Biochemist: The target is a pili assembly chaperone N-terminal domain-containing protein from Pontixanthobacter aquaemixtae: MALAAAPAVAVGLSPLEKGGLTDSASKAFYLTVINPYNDVREFKLYVERSDGSQVEIRPQRLRIAGQKQRRVLVILNDLAPGEAKTVRVCASLAKQQGIINARVCSDLSARRVDRRAVEPGDGN

The starting binder is a nanobody, numbered sequentially along its chain: QVQLQESGGGLVQPGGSLRLSCAASGSISSFFFMGWYRQPPGKQREWVATIFSDGGIDYADSVKGRFAISRDNAKNTVYLQMNDLKPEDTAVYYCNALKGQRESWGQGTQVTVSS

Predicted starting complex, target first:
Amino acid sequence: MALAAAPAVAVGLSPLEKGGLTDSASKAFYLTVINPYNDVREFKLYVERSDGSQVEIRPQRLRIAGQKQRRVLVILNDLAPGEAKTVRVCASLAKQQGIINARVCSDLSARRVDRRAVEPGDGN
Amino acid sequence: QVQLQESGGGLVQPGGSLRLSCAASGSISSFFFMGWYRQPPGKQREWVATIFSDGGIDYADSVKGRFAISRDNAKNTVYLQMNDLKPEDTAVYYCNALKGQRESWGQGTQVTVSS
């Protein structure tokens, strides 16, 4: 007899917050999705909150063996010079269970910097 | 929203040193980025150095090897040690902190490098 699991346990995600600098219009992050169950489960990733960033998630859906983990790539695009963008990316079971869809989120922040804004003696 | 206040600016001869401080009104341990920018006379504000929440550090090419960023979480303060100062380092230096969509700037402190 299998007892129904409590709805509060669904997925691991790491890191829960990460910042990075880029000198281009794009910044990539890796997130690790962790299956806390003993059997294969499918998970989804999605942008819960964006400040106008174009965000790519590769893959957005994935199957993970019990007690195993997989990496996903998250790319923040369209950073203007000097711009900082923050997005919240969340992971959950692909198929919701019960009233509460348990999720875990990661806050990712990127800032585009100009590493070479001033050359010695040039003044540009 | 945290408030930032810079101090430690002043007039210094080329080759000299200064240490800037940025005091925060609240805890700095959870910010993604804290760092320093500068605005030279008549130019746009430019990035100088960043310290990340995990202790990682990065610098603009023009200051690498001469400037050192650090922080003291107990004092809620970020520092910029500036060595081997050059006339082109003359600027108003601003402290910056970012967490999520919360970005804070200080009022700036003037650094002048002149013989």
């Amino acid at each position: 007899m299998a007892l129904a699991a409590a709805p509060a346990v669904a997925v691991g995600l790491s890191p829960l917050e990460k910042g990075g600098l880029t000198d281009s219009a794009s910044k990539a992050f890796y997130l690790t999705v962790i299956n806390p169950y003993n059997d294969v489960r499918e998970f989804k990733l999605y942008v819960e909150r964006s400040d106008g960033s174009q965000v790519e998630i590769r893959p957005q859906r994935l199957r993970i063996a019990g007690q195993k983990q997989r990496r996903v790539l998250v790319i923040l695009n369209d950073l203007a010079p000097g711009e900082a963008k923050t997005v919240r990316v969340c992971a959950s079971l692909a198929k919701q269970q019960g009233i509460i869809n348990a999720r875990v989120c990661s806050d990712l922040s990127a800032r585009r910097v100009d590493r070479r804004a001033v050359e010695p003696g040039d003044g540009n | 929203q945290v408030q930032l206040q810079e101090s430690g600016g002043g007039l210094v001869q080329p080759g000299g040193s200064l240490r800037l401080s940025c005091a925060a009104s609240g805890s700095i341990s959870s910010f993604f980025f804290m760092g320093w920018y500068r605005q030279p006379p008549g130019k746009q504000r430019e990035w100088v150095a960043t310290i990340f929440s995990d202790g990682g550090i990065d610098y603009a090419d023009s200051v690498k090897g001469r400037f050192a960023i650090s922080r003291d979480n107990a004092k809620n303060t970020v520092y910029l040690q500036m060595n081997d100062l050059k006339p082109e380092d003359t600027a108003v230096y601003y402290c910056n902190a970012l967490k999520g969509q919360r970005e804070s700037w200080g009022q700036g402190t003037q650094v002048t490098v002149s013989s």

How does it sit?

Structural biologist: All structures and binding effects here are computed, with nothing measured. The binder's Phe32, Phe33 and Phe52 lie against target strands spanning Glu17 to Leu21 and Asp107 to Arg111, while its framework Trp47 covers Leu21, Val113 and Arg115. Binder Asp54, Asp58 and Glu103 form salt bridges with target Lys18, Arg115 and Arg111, respectively.

Biochemist: Does T50Y with E103H improve or worsen binding?

Structural biologist: It greatly worsens predicted binding. Thr50 in CDR2 rests against target Leu21, and Glu103 in CDR3 pairs with target Arg111. The mutant cannot be placed reliably, but tyrosine may crowd the first contact, and histidine lacks the negative charge for the second.

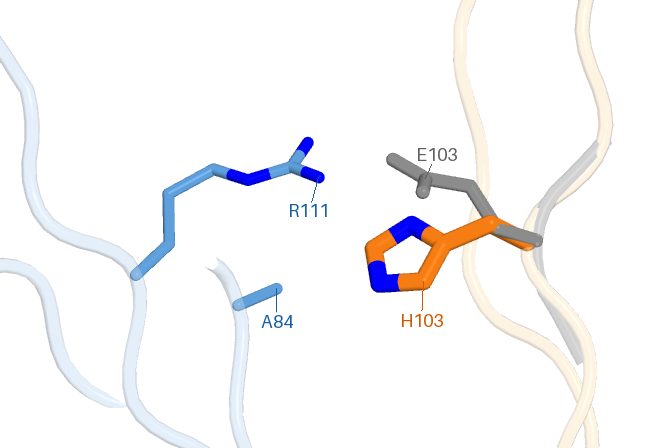
E103H overlaid on the earlier pose near Ala84 and Arg111, with the old side chain gray, the new orange and target residues blue. The close-ups each come from a single predicted structure, whose polar contacts are dashed; the discussion ignores those that don't recur across predictions.

Biochemist: With F32N and Q101F, does the binder become less sticky?

Structural biologist: No, it is predicted to become much stickier. In CDR1, Phe32 lay against target Glu17, Asp107 and Ser109; Asn32 hydrogen-bonds to Ser109 and the Asp107 backbone, suiting that polar patch. In CDR3, Gln101 only grazed target Asp51 and Thr86, whereas Phe101 spreads over Arg49, Ser50, Thr86, Val87 and Arg88. Either mutation could supply the gain, and both enter the working design.

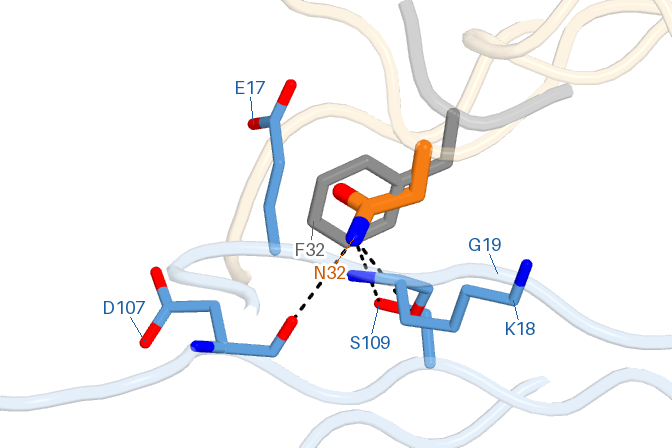
F32N with target Glu17, Lys18, Gly19, Asp107 and Ser109.

Biochemist: What do F33T and E103K do to the bound state?

Structural biologist: It is strongly destabilised in the prediction, with no dependable pose. Threonine would cover less of target Gly19, Ser109 and Arg111 than Phe33 does, and lysine puts a positive charge where Glu103 attracted Arg111.

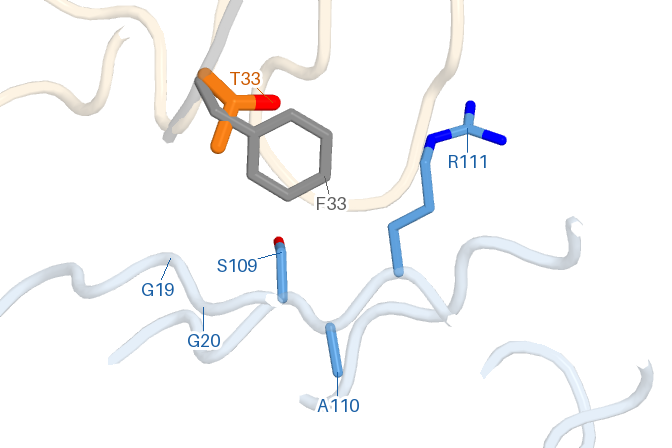
F33T overlaid on the earlier pose near target Gly19, Ser109 and Arg111.

Biochemist: How would F52H with F101Y change the interaction?

Structural biologist: It would be expected to weaken it greatly. His52 keeps target Gly20 and Leu21 but loses Gly19. Tyr101 keeps Arg49 and Thr86 and reaches Asp51, but gives up Ser50, Val87 and Arg88. Both rings are more polar and may fit less well, although binder Phe33 gains contact with Gly20 and Leu21.

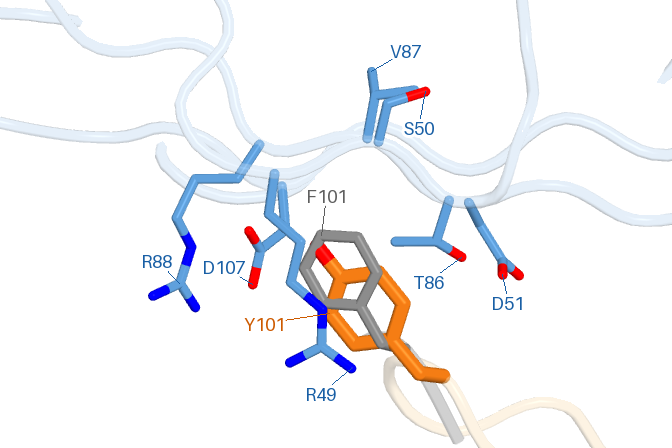
F101Y with target Arg49 to Asp51 and Thr86 to Arg88.

Biochemist: Is binding better or worse with D58N and F101K?

Structural biologist: Far worse, as modelled, and the placement is uncertain. Asparagine cannot keep the salt bridge from CDR2 to target Arg115, and lysine may be repelled by target Arg49 and Arg88.

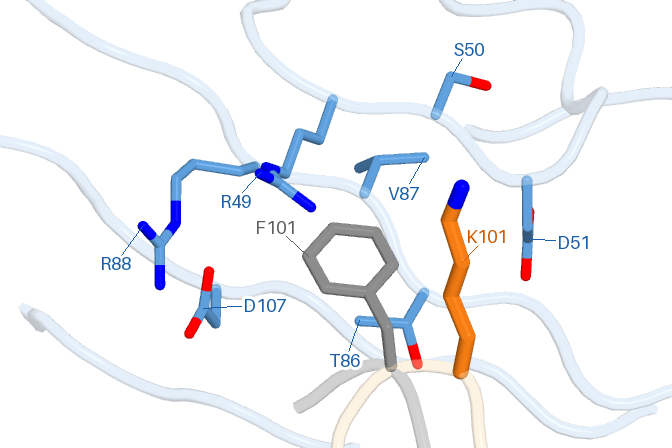
F101K with target Arg49, Thr86 and Arg88.

Biochemist: Do D58P and F101L make it less sticky?

Structural biologist: Yes, much less by prediction, with no trustworthy pose. Proline removes the charge facing target Arg115 and constrains the backbone. Leucine stays hydrophobic but lacks the flat face of Phe101.

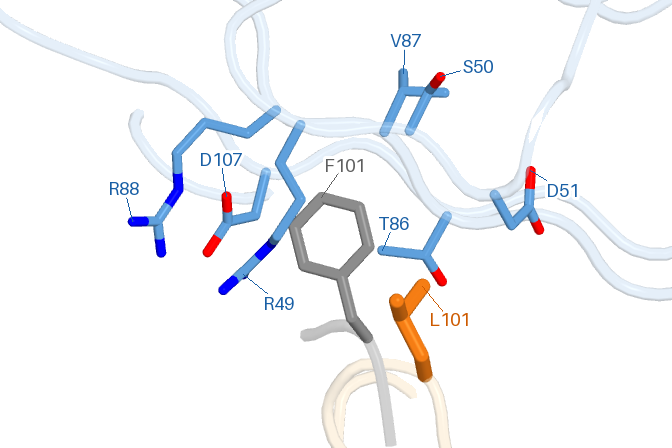
F101L with target Arg49, Thr86 and Arg88.

Biochemist: How does the bound state respond to D54Y and E103S?

Structural biologist: The computed complex is greatly destabilised, and its geometry is unclear. The mutations remove the acids pairing with target Lys18 and Arg111, though their separate costs are unknown.

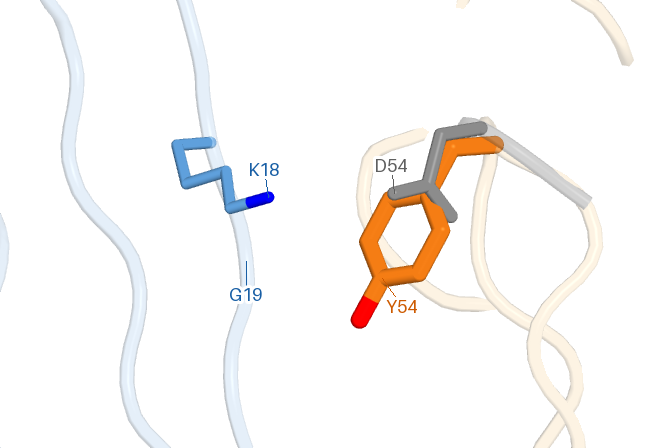
D54Y with target Lys18 and Gly19.

Biochemist: What would T50N and I57T do to the interaction?

Structural biologist: They are predicted to strengthen it. Asn50 touches target Leu21 as threonine did, and neither isoleucine nor threonine at 57 in CDR2 holds a lasting contact. Binder Asn32 gains a backbone-to-backbone hydrogen bond with target Gly19, so the benefit may be indirect; the local contacts don't explain it. Both mutations join the working design.

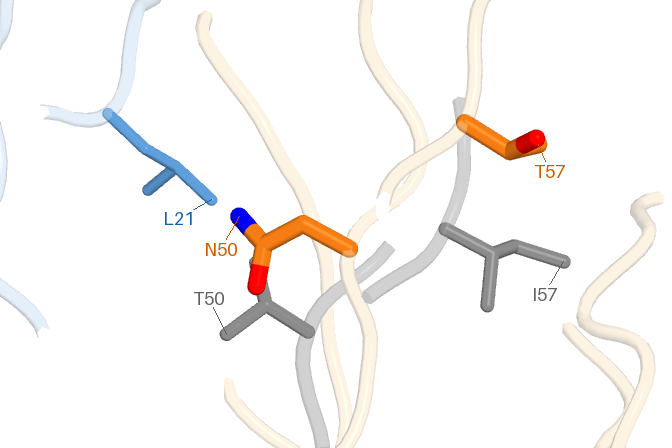
T50N and I57T with target Leu21.

Biochemist: Does F52H with Y59D improve or worsen binding?

Structural biologist: It sharply worsens modelled binding. His52 only brushes target Gly19, Gly20 and Leu21, where phenylalanine sat snugly. Asp59 retains the backbone hydrogen bond that Tyr59 made to target Arg115. That points toward histidine as a cause, without isolating it.

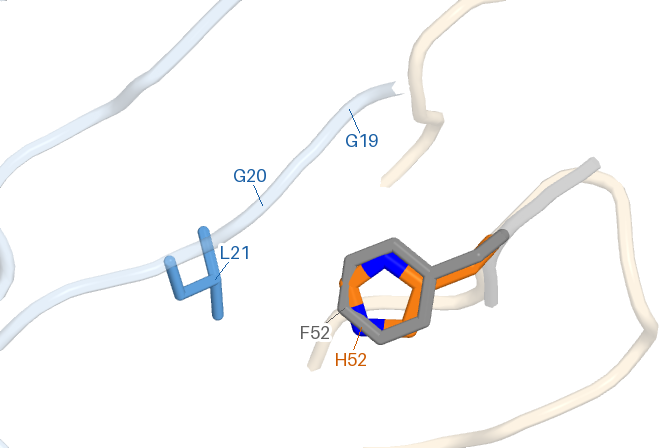
F52H with target Gly19, Gly20 and Leu21.

Biochemist: Is it less sticky with N32R and G100N?

Structural biologist: Yes, it is predicted to be less sticky. Arg32 gains a salt bridge to target Glu17 and keeps the Ser109 hydrogen bond, but loses asparagine's bonds to the backbone of Lys18, Gly19 and Asp107. Asn100 preserves glycine's backbone bond to target Thr86. The binder's Asp54 salt bridge also goes, so the new charge pair apparently fails to repay the losses.

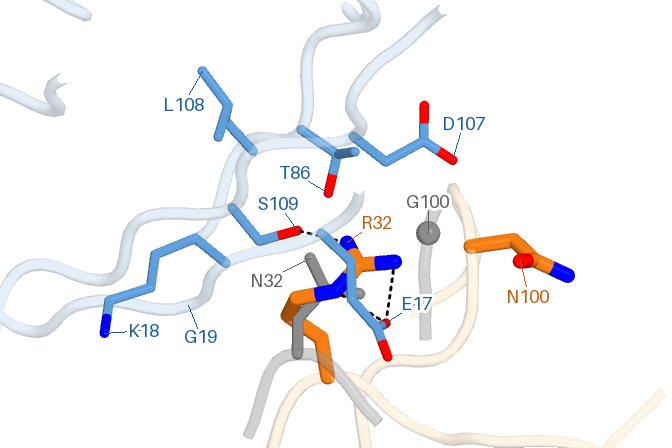
N32R and G100N with target Glu17, Thr86, Asp107 and Ser109.

Biochemist: What is the impact of D58E and F101P on the bound state?

Structural biologist: A large predicted destabilisation. Glu58 keeps the salt bridge to target Arg115 and adds contact with Leu21, but Pro101 merely skims Thr86. Binder Asn32 also loses its bonds to the target backbone, suggesting that losing the ring unsettles the wider interface.

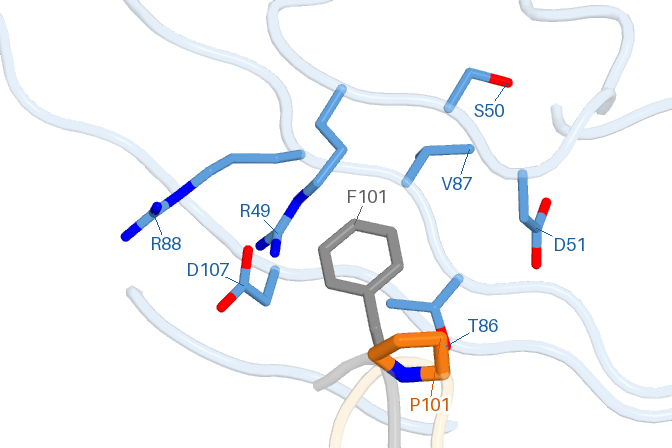
F101P with target Arg49, Thr86 and Arg88.

Biochemist: How would D58E with F101D change the interaction?

Structural biologist: It is expected to weaken greatly, with no reliable placement. Glutamate retains the charge at 58, while aspartate, despite the target arginines nearby, probably cannot replace the broad surface of Phe101.

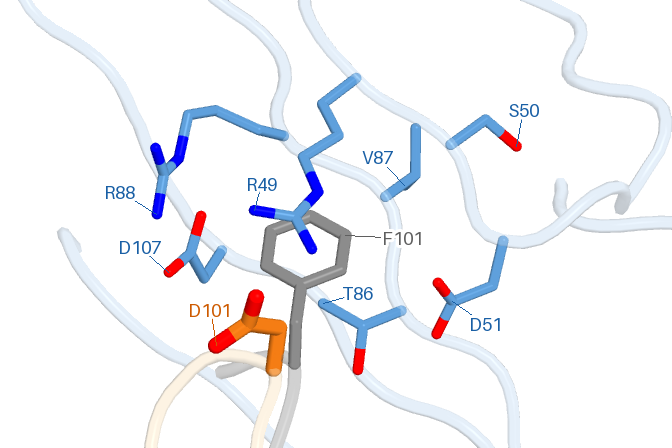
F101D overlaid on the earlier pose near target Arg49, Thr86 and Arg88.

Biochemist: Do L98S and E103R help or harm binding?

Structural biologist: They harm predicted binding severely, and the pose changes. Leu98 in CDR3 touched target Ser109; serine finds no stable partner. Arg103, plausibly repelled by target Arg111, instead meets Leu16 and hydrogen-bonds to the Leu13 backbone.

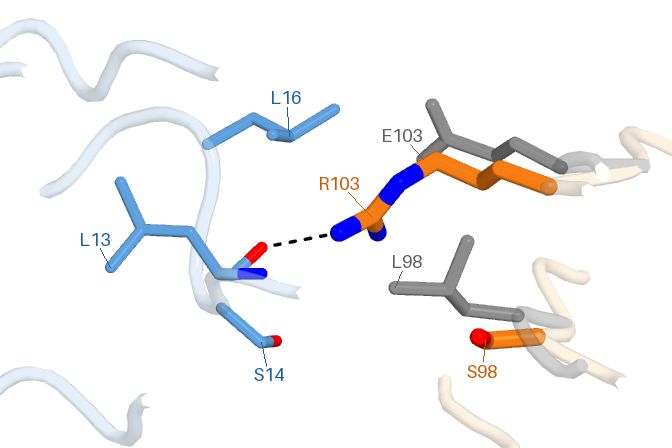
E103R and L98S near target Leu13, Ser14 and Leu16, with the old binder overlaid on the new pose.

Biochemist: Do S30H and F101N leave it less sticky?

Structural biologist: Yes, in the prediction. His30 in CDR1 grazes target Glu17 just as serine did. Asn101 has only a glancing contact with target Asp51, and binder Asn32 again loses its bonds to the target backbone, so the missing ring is the likelier cause.

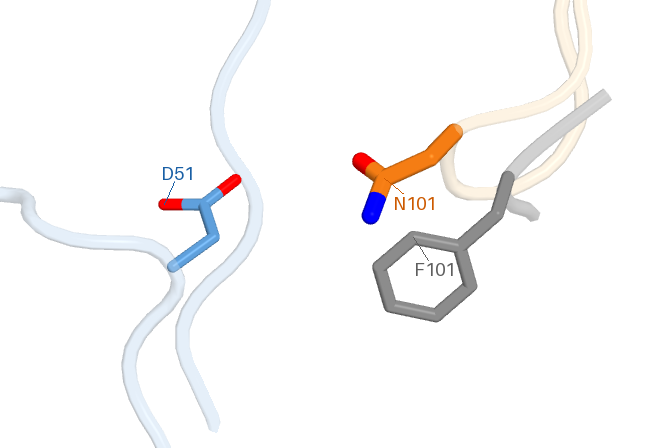
F101N near target Asp51, with the old binder overlaid on the new pose.

Biochemist: How do G100T and F101E affect the bound state?

Structural biologist: It is greatly destabilised in the model. Thr100 keeps the backbone bond to target Thr86, and Glu101 forms a salt bridge with Arg49, but the ring's packing disappears. Binder Asn32 trades its bonds to the target backbone for one to Glu17. Charge seems a poor substitute for coverage here.

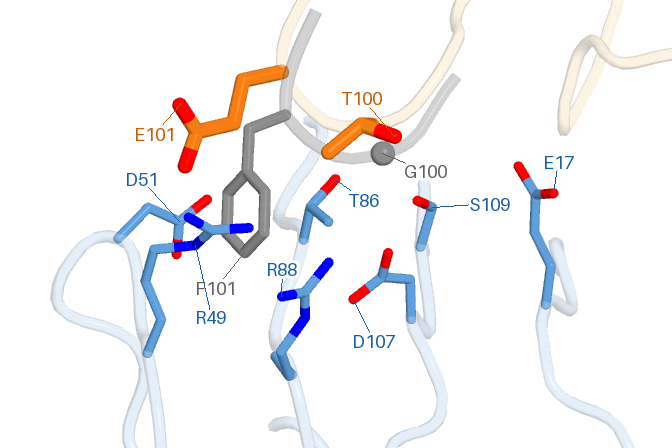
F101E and G100T with target Arg49, Thr86 and Arg88.

Biochemist: How would N96Q and G100I alter the interaction?

Structural biologist: They would weaken it greatly by prediction, leaving the pose uncertain. Asn96 in CDR3 sits lightly against target Arg111, and Gly100 bonds to Thr86 through its backbone. Larger side chains might crowd these sites or reshape the loop.

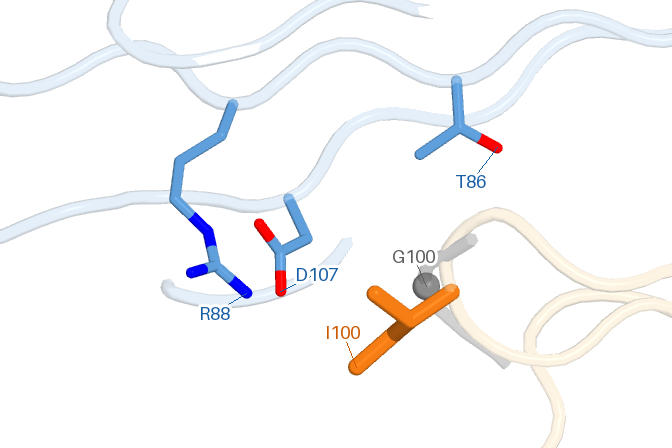
G100I with target Thr86, Arg88 and Asp107.

Biochemist: Does F33L with L98I improve or worsen binding?

Structural biologist: It improves predicted binding. Leu33 keeps target Gly19, Ser109 and Ala110, leaves Arg111, and adds Gly20 and Leu21, perhaps fitting better between the strands. Ile98 trades leucine's packing on Ser109 for light contacts with Ala84, Thr86, Ser109 and Arg111. Binder Asn96 gains a hydrogen bond to Arg111, while Asp54 loses its salt bridge. The working design takes both mutations.

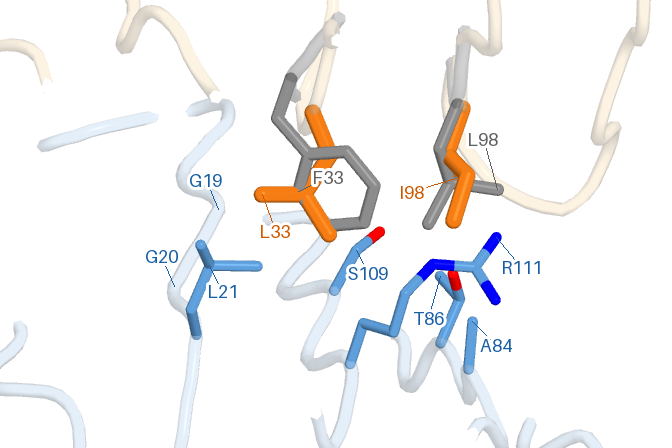
F33L and L98I with target Gly19 to Leu21, Thr86, Ser109 and Arg111.

Biochemist: With D58T and F101L, is it less sticky?

Structural biologist: Yes, far less as computed, and no pose is convincing. Threonine cannot supply the charge that target Arg115 pairs with, and leucine may again cover too little of the patch under Phe101.

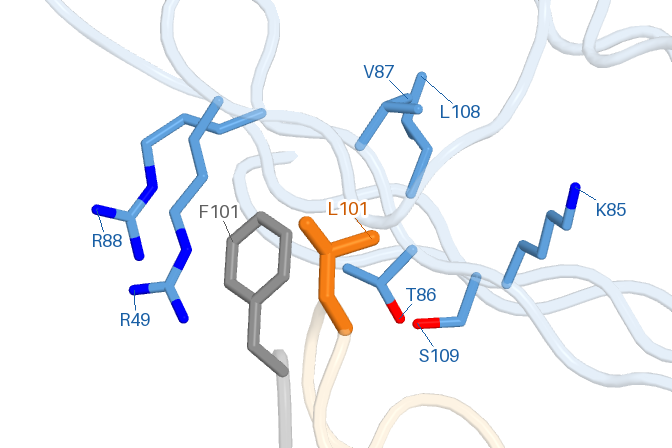
F101L overlaid on the earlier pose near target Arg49, Thr86 and Arg88.

Biochemist: What happens to the bound state with F101V and E103R?

Structural biologist: It is predicted to be strongly destabilised, and the binder sits differently. Val101 leaves the ring's patch for target Pro36, while Arg103 again abandons target Arg111 for Leu16 and the Leu13 backbone, consistent with charge repulsion.

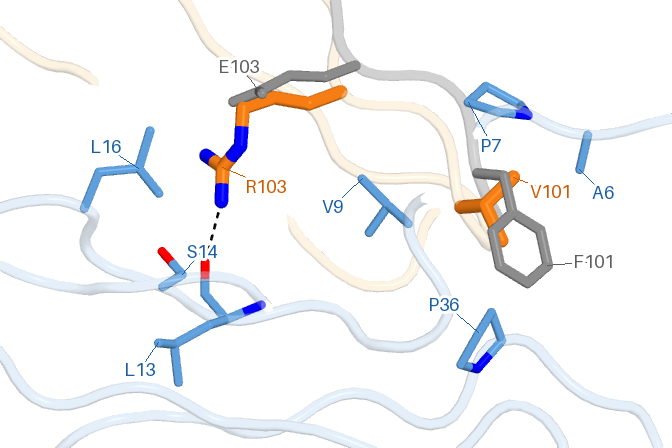
F101V and E103R near target Leu13, Leu16 and Pro36, with the old binder overlaid on the new pose.

Biochemist: Which design is best overall?

Structural biologist: The one carrying F32N, F33L, T50N, I57T, L98I and Q101F, with a confidently modelled interface and far better predicted binding than the start: QVQLQESGGGLVQPGGSLRLSCAASGSISSFNLMGWYRQPPGKQREWVANIFSDGGTDYADSVKGRFAISRDNAKNTVYLQMNDLKPEDTAVYYCNAIKGFRESWGQGTQVTVSS

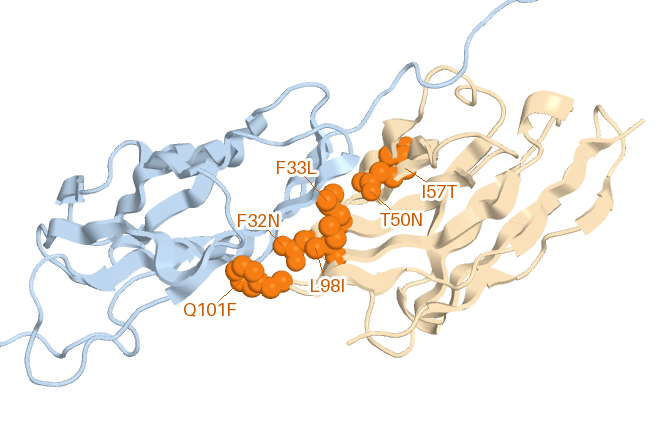
The final complex, with the target pale blue, the binder pale orange and changed side chains as orange spheres.

Biochemist: So what does this target want from a binder?

Structural biologist: The predictions favor phenylalanine at binder position 101, over the target patch from Arg49 to Arg88's strand, and at 52, over Gly19 to Leu21. They favor a small hydrogen-bonding asparagine at 32 and a hydrophobic leucine at 33. Acids at 58 and 103 face target Arg115 and Arg111, whereas the Asp54 salt bridge appears dispensable. Binder Tyr37 and Asn96 also hold Arg111, Trp47 covers Leu21, and the backbones of Tyr59 and Asp61 hold Arg115.

Since mutations come in pairs, individual preferences remain inferences. Still, the predictions argue against replacing either phenylalanine, enlarging Gly100, removing the acid at 58, or putting a positive charge at 103, and against trading broad packing or backbone hydrogen bonds for a new salt bridge.